User: The target is a DUF4252 domain-containing protein from Prevotellaceae, possibly just one domain: MSFFNKPMLMKKILWMLLLLVNFQWVSAQEAQALINEFKTQKSAEYMNVSHAMMGIAALKVKNDNVKALLKQIKTMKILELSECDKNVRKKFIEKAQKLTVKGYEECTRVRDGDDNTLILMKGNDKVINELLVLSNDKNDCTCVLVIGQIDMNSLQGVIDMVKANAD

The starting binder is a nanobody: QVQLVESGGGLVQPGGSLRLSCAASGFTVSDVMINWYRQVPGQGLEWVTSILASGRTFYADSVKGRFTVSRDNPKSTVSLQMNSLKPEDTGVYYCMAFVARKGIRSHWGQGTQVTVSS

Predicted structure:
Amino acid sequence: MSFFNKPMLMKKILWMLLLLVNFQWVSAQEAQALINEFKTQKSAEYMNVSHAMMGIAALKVKNDNVKALLKQIKTMKILELSECDKNVRKKFIEKAQKLTVKGYEECTRVRDGDDNTLILMKGNDKVINELLVLSNDKNDCTCVLVIGQIDMNSLQGVIDMVKANAD
Amino acid sequence: QVQLVESGGGLVQPGGSLRLSCAASGFTVSDVMINWYRQVPGQGLEWVTSILASGRTFYADSVKGRFTVSRDNPKSTVSLQMNSLKPEDTGVYYCMAFVARKGIRSHWGQGTQVTVSS
Repeated sequence: MSFFNKPMLMKKILWMLLLLVNFQWVSAQEAQALINEFKTQKSAEYMNVSHAMMGIAALKVKNDNVKALLKQIKTMKILELSECDKNVRKKFIEKAQKLTVKGYEECTRVRDGDDNTLILMKGNDKVINELLVLSNDKNDCTCVLVIGQIDMNSLQGVIDMVKANAD
Repeated sequence: QVQLVESGGGLVQPGGSLRLSCAASGFTVSDVMINWYRQVPGQGLEWVTSILASGRTFYADSVKGRFTVSRDNPKSTVSLQMNSLKPEDTGVYYCMAFVARKGIRSHWGQGTQVTVSS
């Protein structure tokens, strides 16, 4: 009786906890894990705009529409691969495209000569929790991961904010 | 040359239906997110619906259940089926796409008028 009660119950609880941890880890990390893998590449540059910095920026902005957009953003992770080897940039793009099998959906996928744009999102019918914007051309390769609670009606404004080009 | 041309607008009574079309050229319509916006007189632009490259669709709460967006890839068109129309749906309807060249650029159609009136 005591053989089955204590050691077997503890083993079953441990296995259930390990399964929960692994499932949560996989679900929470795919786009962030991709950025973390490549931020250490030779000549890669990385910046993380923290929740505190988003909050401070929102307080200082006078435009109510821009202020509302900033409040929807928890953090923004910017990865510059422009000076990386072409093979590193190609591998990053290929791995980013494979995020679609990990619950990310393609908003936009455009290939036009030297230019490649990929916009991926993850969320539900009302709220975008992750938005990945990848822009690659002859000279530049930039990836921005936006994390937050972004309404679908704000999606265009957020994309405009993260564009590398003021146009 | 990227171009978007809306059509199918008109005058309809409350409860009626219209089908708008957005004809796309200069890009592959299945590669980009296509959005519908409307301009209500005296108000700003309002987002109505989106269809992603993946084919997933999203709707504003004010139109959900009444409007259906769809894409015909061989014809390079996106359609907006509008049922159970209300006077509040009156406005100029625009389609928009994000198309990449040097960076992401939004491209807008010229708009089509929808009037819902008795």

Where does it sit?

Expert: It lies against the target's strand from Glu105 to Val110, neighboring strands, the Asp125 loop and the helical stretch from Met152 to Lys163. Numbering is sequential along each chain, with no antibody scheme. Replaced residues are always the binder's, and their partners the target's. All structures and outcomes here are computed, not measured.

User: The first candidate changes isoleucine 104 to leucine and serine 106 to aspartate, in CDR3. Ile104 touches Thr117, Ile119 and Lys163; Ser106 grazes Gln156. Would it bind more weakly or strongly than the starting design?

Expert: Probably neither; the predictions are roughly equal. Leu104 trades Ile119 for Val133. Asp106 forms a salt bridge with Lys163 but sits near Asp160, so attraction and repulsion may cancel.

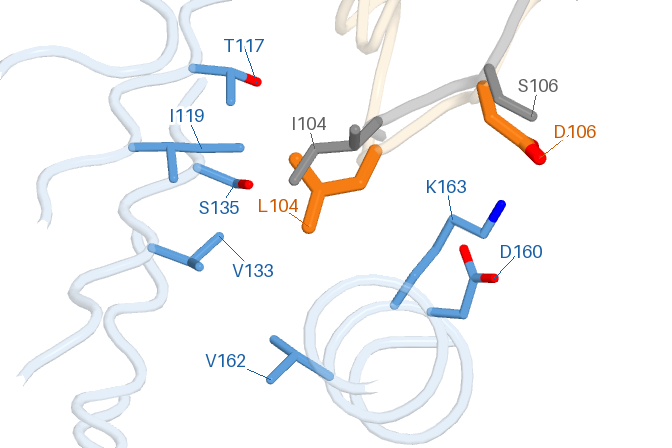
Isoleucine 104 to leucine and serine 106 to aspartate near Ile119, Asp160 and Lys163, with old side chains gray, new ones orange and target residues blue. Each close-up shows one of several predicted models, with close polar atoms joined by dashes; the text goes by what most predictions agree on, which may be fewer bonds.

User: In CDR2, Ser54 hydrogen-bonds to Glu105 and Glu106, while Phe58 rests on Met121, Asp125 and Met152. Do serine 54 to leucine and phenylalanine 58 to arginine strengthen binding?

Expert: No; predicted binding matches the running best. Leu54 has no lasting contact, while Arg58 pairs with Glu105 and bonds to Asn124's backbone, perhaps compensating.

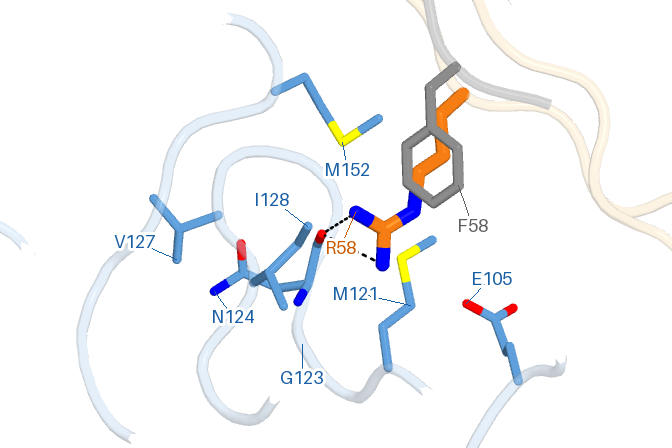
Phenylalanine 58 to arginine near Glu105, Met121 and Asn124.

User: Arg56 touches Glu105 and forms a salt bridge with Asp125. Briefly: arginine 56 to asparagine, again with serine 54 to leucine, and binding?

Expert: The pair is predicted to impair it. Asn56 hydrogen-bonds to Glu105 and Leu54 touches Glu106, but Arg56's bridge and Ser54's bonds disappear. This acidic patch may miss the positive charge.

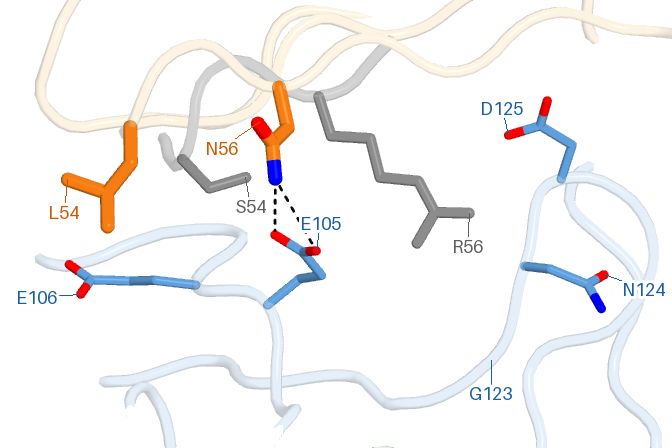
Arginine 56 to asparagine and serine 54 to leucine near Glu105, Glu106 and Asp125.

User: Ser30 in CDR1 grazes Arg109, and Ser50 in CDR2 grazes Met152. Would serine 30 to tyrosine with serine 50 to leucine be weaker or stronger?

Expert: About equal, by prediction. Tyr30 finds no stable partner. Leu50 packs against Met152, but the binder's Ile104 leaves Thr117 and Ile119, possibly offsetting that.

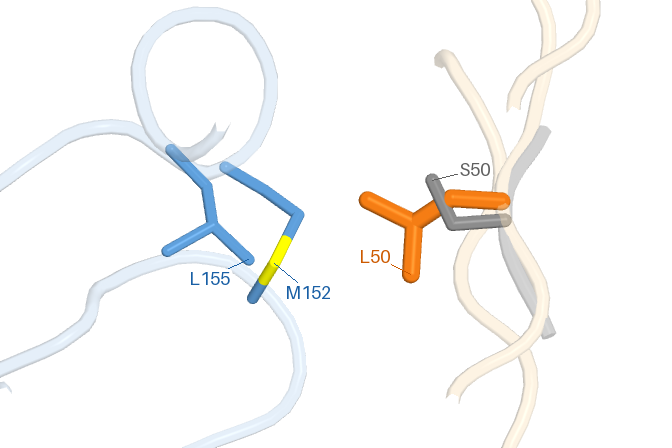
Serine 50 to leucine near Met152 and Leu155.

User: In CDR3, Phe98 touches Gln156 and Ile159, and Lys102 brushes Asp115. Do phenylalanine 98 to leucine and lysine 102 to leucine bring stronger binding?

Expert: No, the computed binding is level. Both leucines keep their predecessors' contacts, suggesting that position 98 needs no aromatic ring.

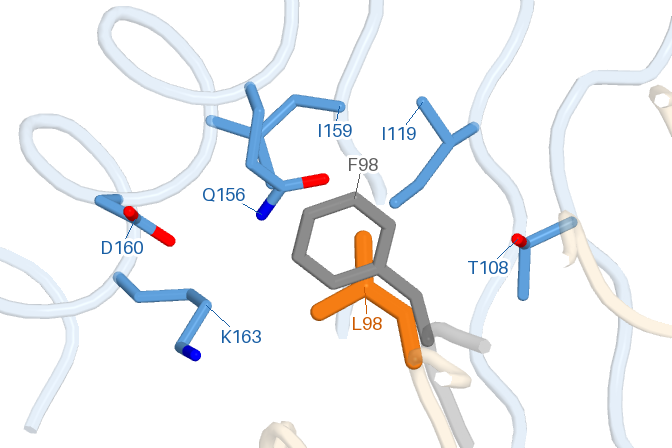
Phenylalanine 98 to leucine near Gln156 and Ile159.

User: Briefly: serine 50 to glycine, at that slight Met152 contact?

Expert: It is expected to impair binding. Gly50 makes no steady contact, and the binder's Ser54 loses its bond to Glu105. Since leucine was tolerated, glycine's flexibility may be unsettling CDR2.

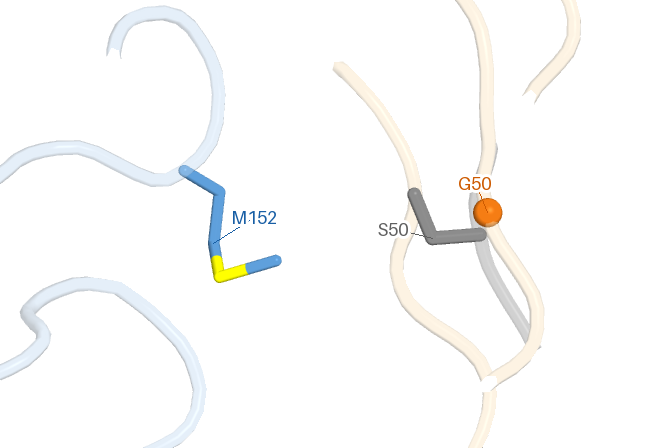
Serine 50 to glycine near Met152.

User: Would phenylalanine 58 to leucine, at the contact with Met121, Asp125 and Met152, be weaker or stronger?

Expert: Stronger, the prediction says, so it becomes the running best. Leu58 only skims Met121 and Asp125, but the binder's framework gains a hydrogen bond from Tyr37 to Met152's backbone and a salt bridge from Lys64 to Asp125. A smaller side chain may let it settle closer.

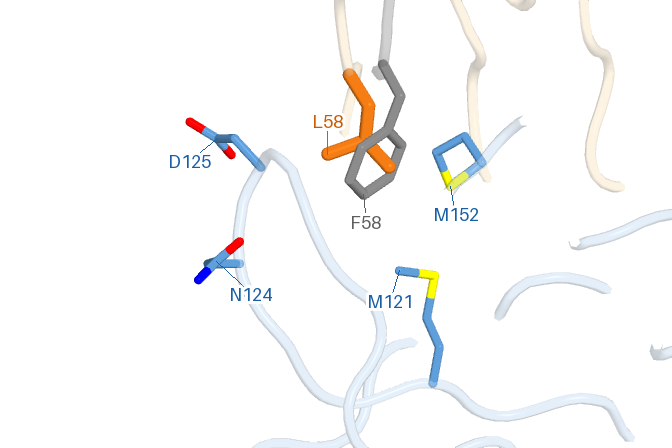
Phenylalanine 58 to leucine near Met121, Asp125 and Met152.

User: Arg56 still meets Glu105 and Asp125, and Ser106 now hydrogen-bonds to Gln156. Do arginine 56 to histidine and serine 106 to leucine strengthen binding?

Expert: No, predicted binding weakens sharply. His56 touches Glu105 but forms no salt bridge, and Leu106 leaves Gln156 for Ile159 and Val162. Lost charge, added bulk or both could be responsible.

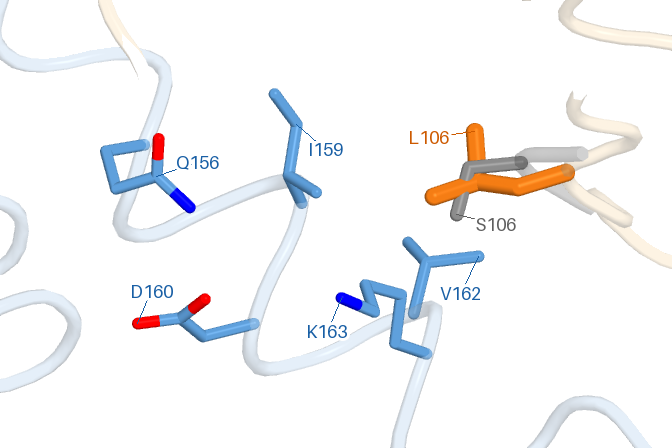
Serine 106 to leucine near Gln156, Ile159 and Val162.

User: Briefly, at those same contacts: arginine 56 to lysine with serine 106 to alanine?

Expert: They improve predicted binding, and both carry forward. Lys56 forms a salt bridge with Glu105, Ala106 stays against Gln156, and the binder's Tyr59 gains a backbone bond to Asp125. Keeping one position positive and the other small plausibly suits the site, though neither earns separate credit.

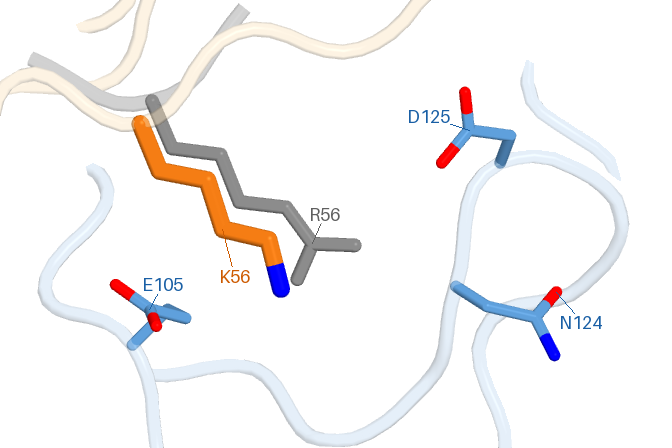
Arginine 56 to lysine near Glu105 and Asp125.

User: Ser54 bonds to Glu105 and Glu106, and Tyr59 to Asp125. Would serine 54 to lysine with tyrosine 59 to histidine be weaker or stronger?

Expert: Weaker, most likely. In the model, Lys54 touches Glu106 without a salt bridge, and His59 hardly reaches Asp125. The lost hydrogen bonds may explain it; a positive charge near acids does not guarantee pairing.

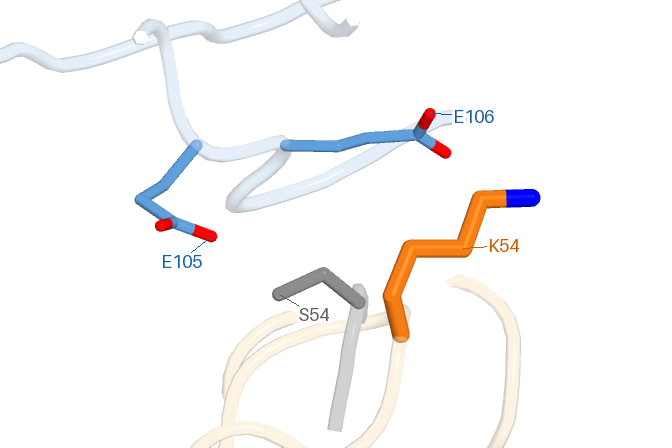
Serine 54 to lysine near Glu105 and Glu106.

User: Leu58 now packs against Met121 and Asp125. Does leucine 58 to glutamine bring stronger binding?

Expert: No, predicted binding falls steeply. Gln58 bonds to Asn124's backbone but gives up that packing, and the binder's Tyr59 loses its bond to Asp125. One hydrogen bond apparently cannot replace the nonpolar contact.

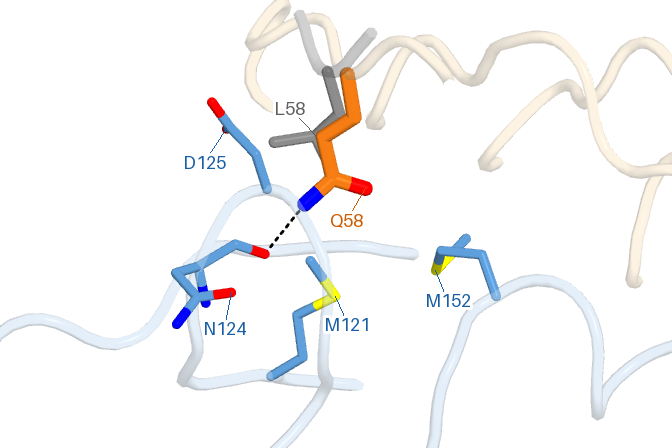
Leucine 58 to glutamine near Met121, Asn124 and Asp125.

User: Briefly, at the same spot: leucine 58 to phenylalanine, the starting residue?

Expert: It impairs predicted binding, although Phe58 keeps leucine's partners and adds Asn124 and Met152. The contacts don't explain this, but it agrees with the earlier comparison.

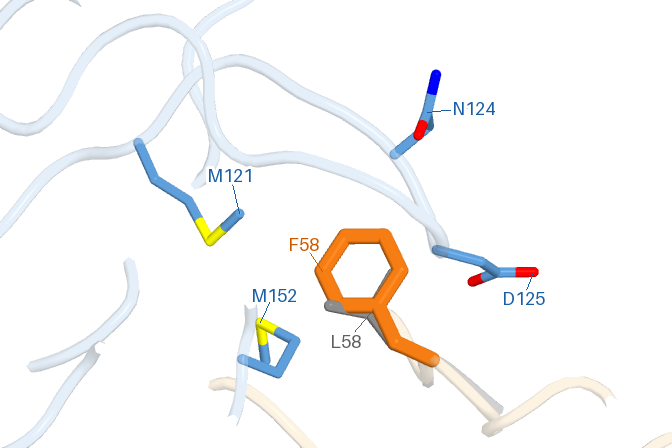
Leucine 58 to phenylalanine near Met121, Asn124, Asp125 and Met152.

User: Asp31 in CDR1 holds Arg109 by a backbone bond and a salt bridge; Ile104 touches Ile119 and Ile159. Would aspartate 31 to asparagine with isoleucine 104 to leucine be weaker or stronger?

Expert: Probably neither; they are computed as roughly equal. Asn31 keeps only the backbone bond, and Leu104 adds Thr117. The bridge may be dispensable, or its loss masked.

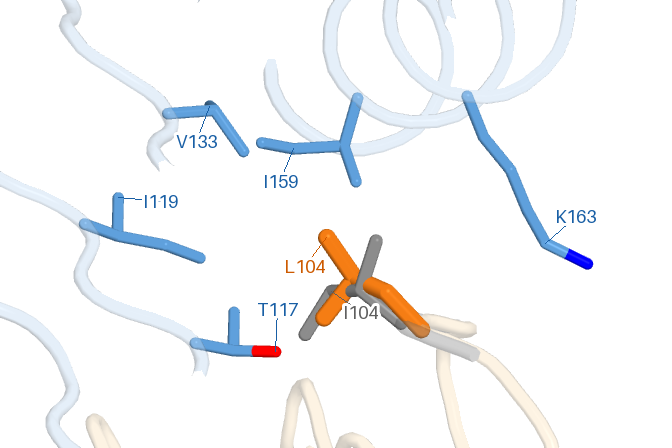
Isoleucine 104 to leucine near Thr117, Ile119 and Ile159.

User: Met33 in CDR1 has backbone bonds to Cys107 and Thr108 and touches Cys107 and Leu155. Phe98 touches Leu155, Gln156 and Ile159. Do methionine 33 to tryptophan and phenylalanine 98 to isoleucine strengthen binding?

Expert: Yes, stronger binding is predicted, making this the running best. Trp33 keeps methionine's contacts and adds Ile119, Ile128, Leu131 and Met152. Ile98 retains Leu155 and Ile159 and gains a backbone bond to Thr108. The large ring probably fills a hydrophobic pocket between strands and helix, but either replacement could contribute.

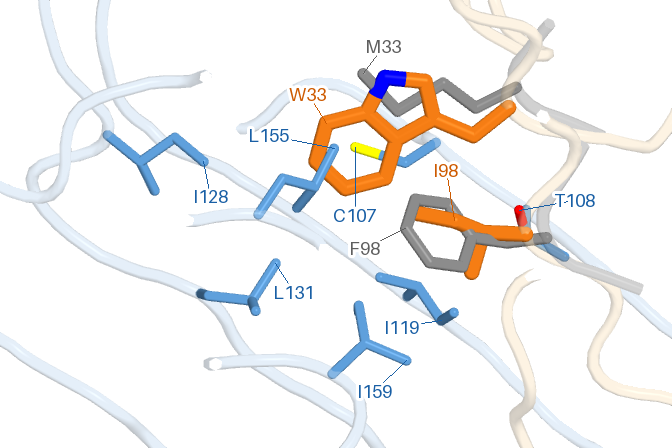
Methionine 33 to tryptophan and phenylalanine 98 to isoleucine near Cys107, Ile119, Ile128, Leu131, Leu155 and Ile159.

User: Leu52 in CDR2 lies against Glu105 and Cys107. Briefly: leucine 52 to phenylalanine?

Expert: No predicted effect. Phe52 also reaches Met121, while the binder's Ala53 stops packing on Cys107, perhaps an even trade.

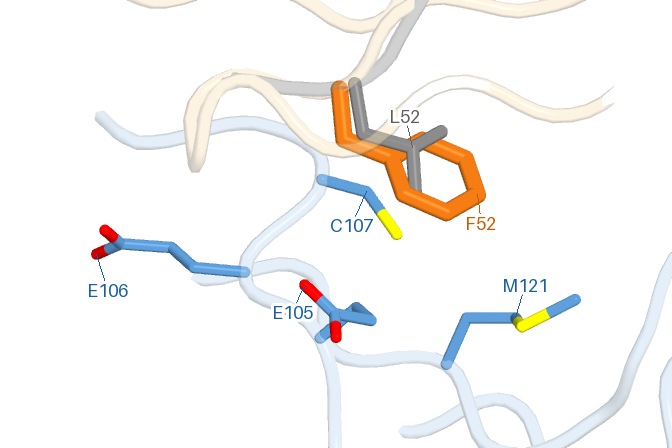
Leucine 52 to phenylalanine near Glu105, Cys107 and Met121.

User: Arg101 in CDR3 touches Val110 and forms a salt bridge with Asp112. Would arginine 101 to tyrosine be weaker or stronger?

Expert: Neither, on the prediction. Tyr101 keeps only Val110, so the bridge seems to contribute little.

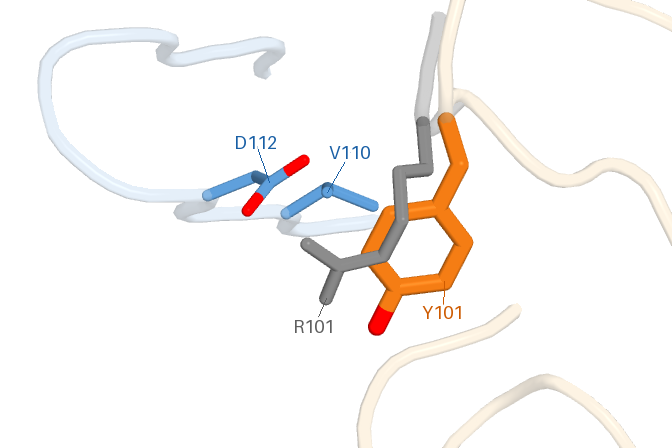
Arginine 101 to tyrosine near Val110 and Asp112.

User: Lys56 now simply rests on Glu105, and Ile104 touches Ile119, Val133, Ile159 and Lys163. Do lysine 56 to arginine and isoleucine 104 to leucine bring stronger binding?

Expert: No; modelled binding matches the running best. Arg56 forms a salt bridge with Glu105, while Leu104 loses Ile119 and Val133. Both replacements preserve the chemistry, which may be what counts.

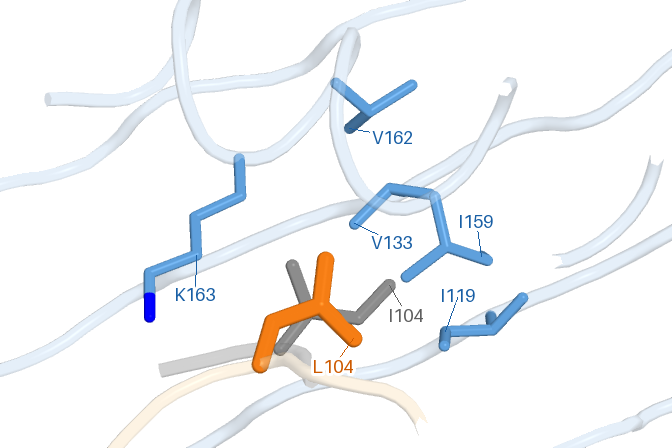
Isoleucine 104 to leucine near Ile119, Val133, Ile159 and Lys163.

User: Briefly: lysine 56 to arginine alone, at that Glu105 contact?

Expert: No effect is predicted. Arg56 rests on Glu105 as lysine does, without a bridge. The two look interchangeable, hinting that Ala106 mattered in the earlier paired gain, though the surrounding design has since changed.

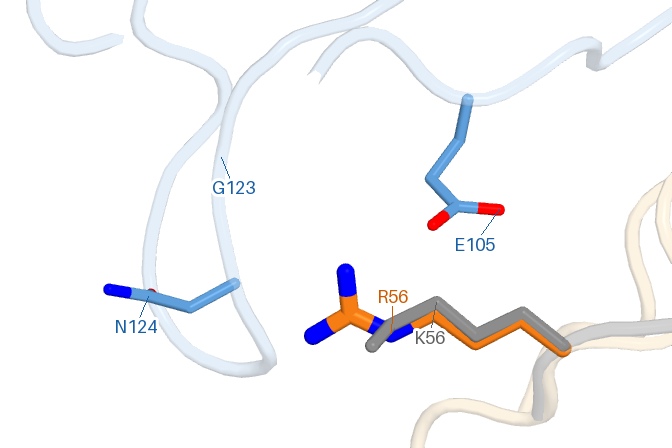
Lysine 56 to arginine near Glu105.

User: Which design is best overall?

Expert: The one carrying Trp33, Lys56, Leu58, Ile98 and Ala106. It is predicted to bind far better than the start, with a confidently modelled interface: QVQLVESGGGLVQPGGSLRLSCAASGFTVSDVWINWYRQVPGQGLEWVTSILASGKTLYADSVKGRFTVSRDNPKSTVSLQMNSLKPEDTGVYYCMAIVARKGIRAHWGQGTQVTVSS

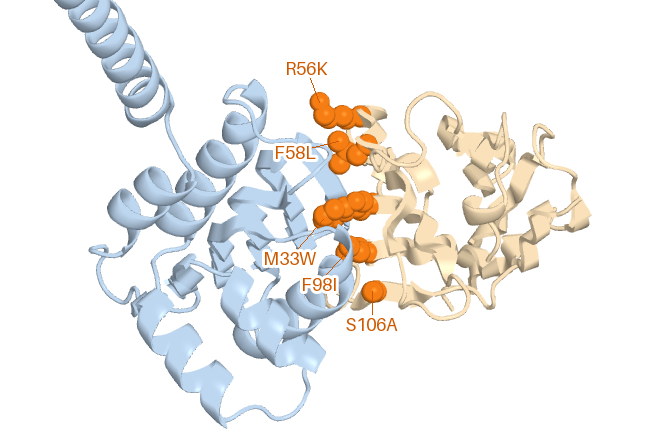
The final complex, with target pale blue, binder pale orange and side chains that differ from the start as orange spheres.

User: What does this target want from a binder?

Expert: The predictions favor a hydrophobic center flanked by polar contacts. Binder residues 31, 33, 53 and 54 make backbone bonds along the target's Glu106 to Arg109. Tryptophan at binder position 33 reaches the pocket around the target's Ile119, Ile128, Leu131 and Leu155, and arrives together with isoleucine at 98. Isoleucine or leucine serves at 104, against the target's Ile159.

Toward the target's Glu105 and Asp125, the predictions favor leucine at binder position 58, lysine or arginine at 56, and keeping Ser54 and Tyr59. A small residue appears to suit 106, while 52 and 101 tolerate aromatic replacements.

They disfavor glycine at 50 and phenylalanine or especially glutamine at 58. Asparagine or histidine at 56, lysine at 54, histidine at 59 and leucine at 106 are also suspect, though each appears only in a pair. Extra contacts alone do not ensure better predicted binding.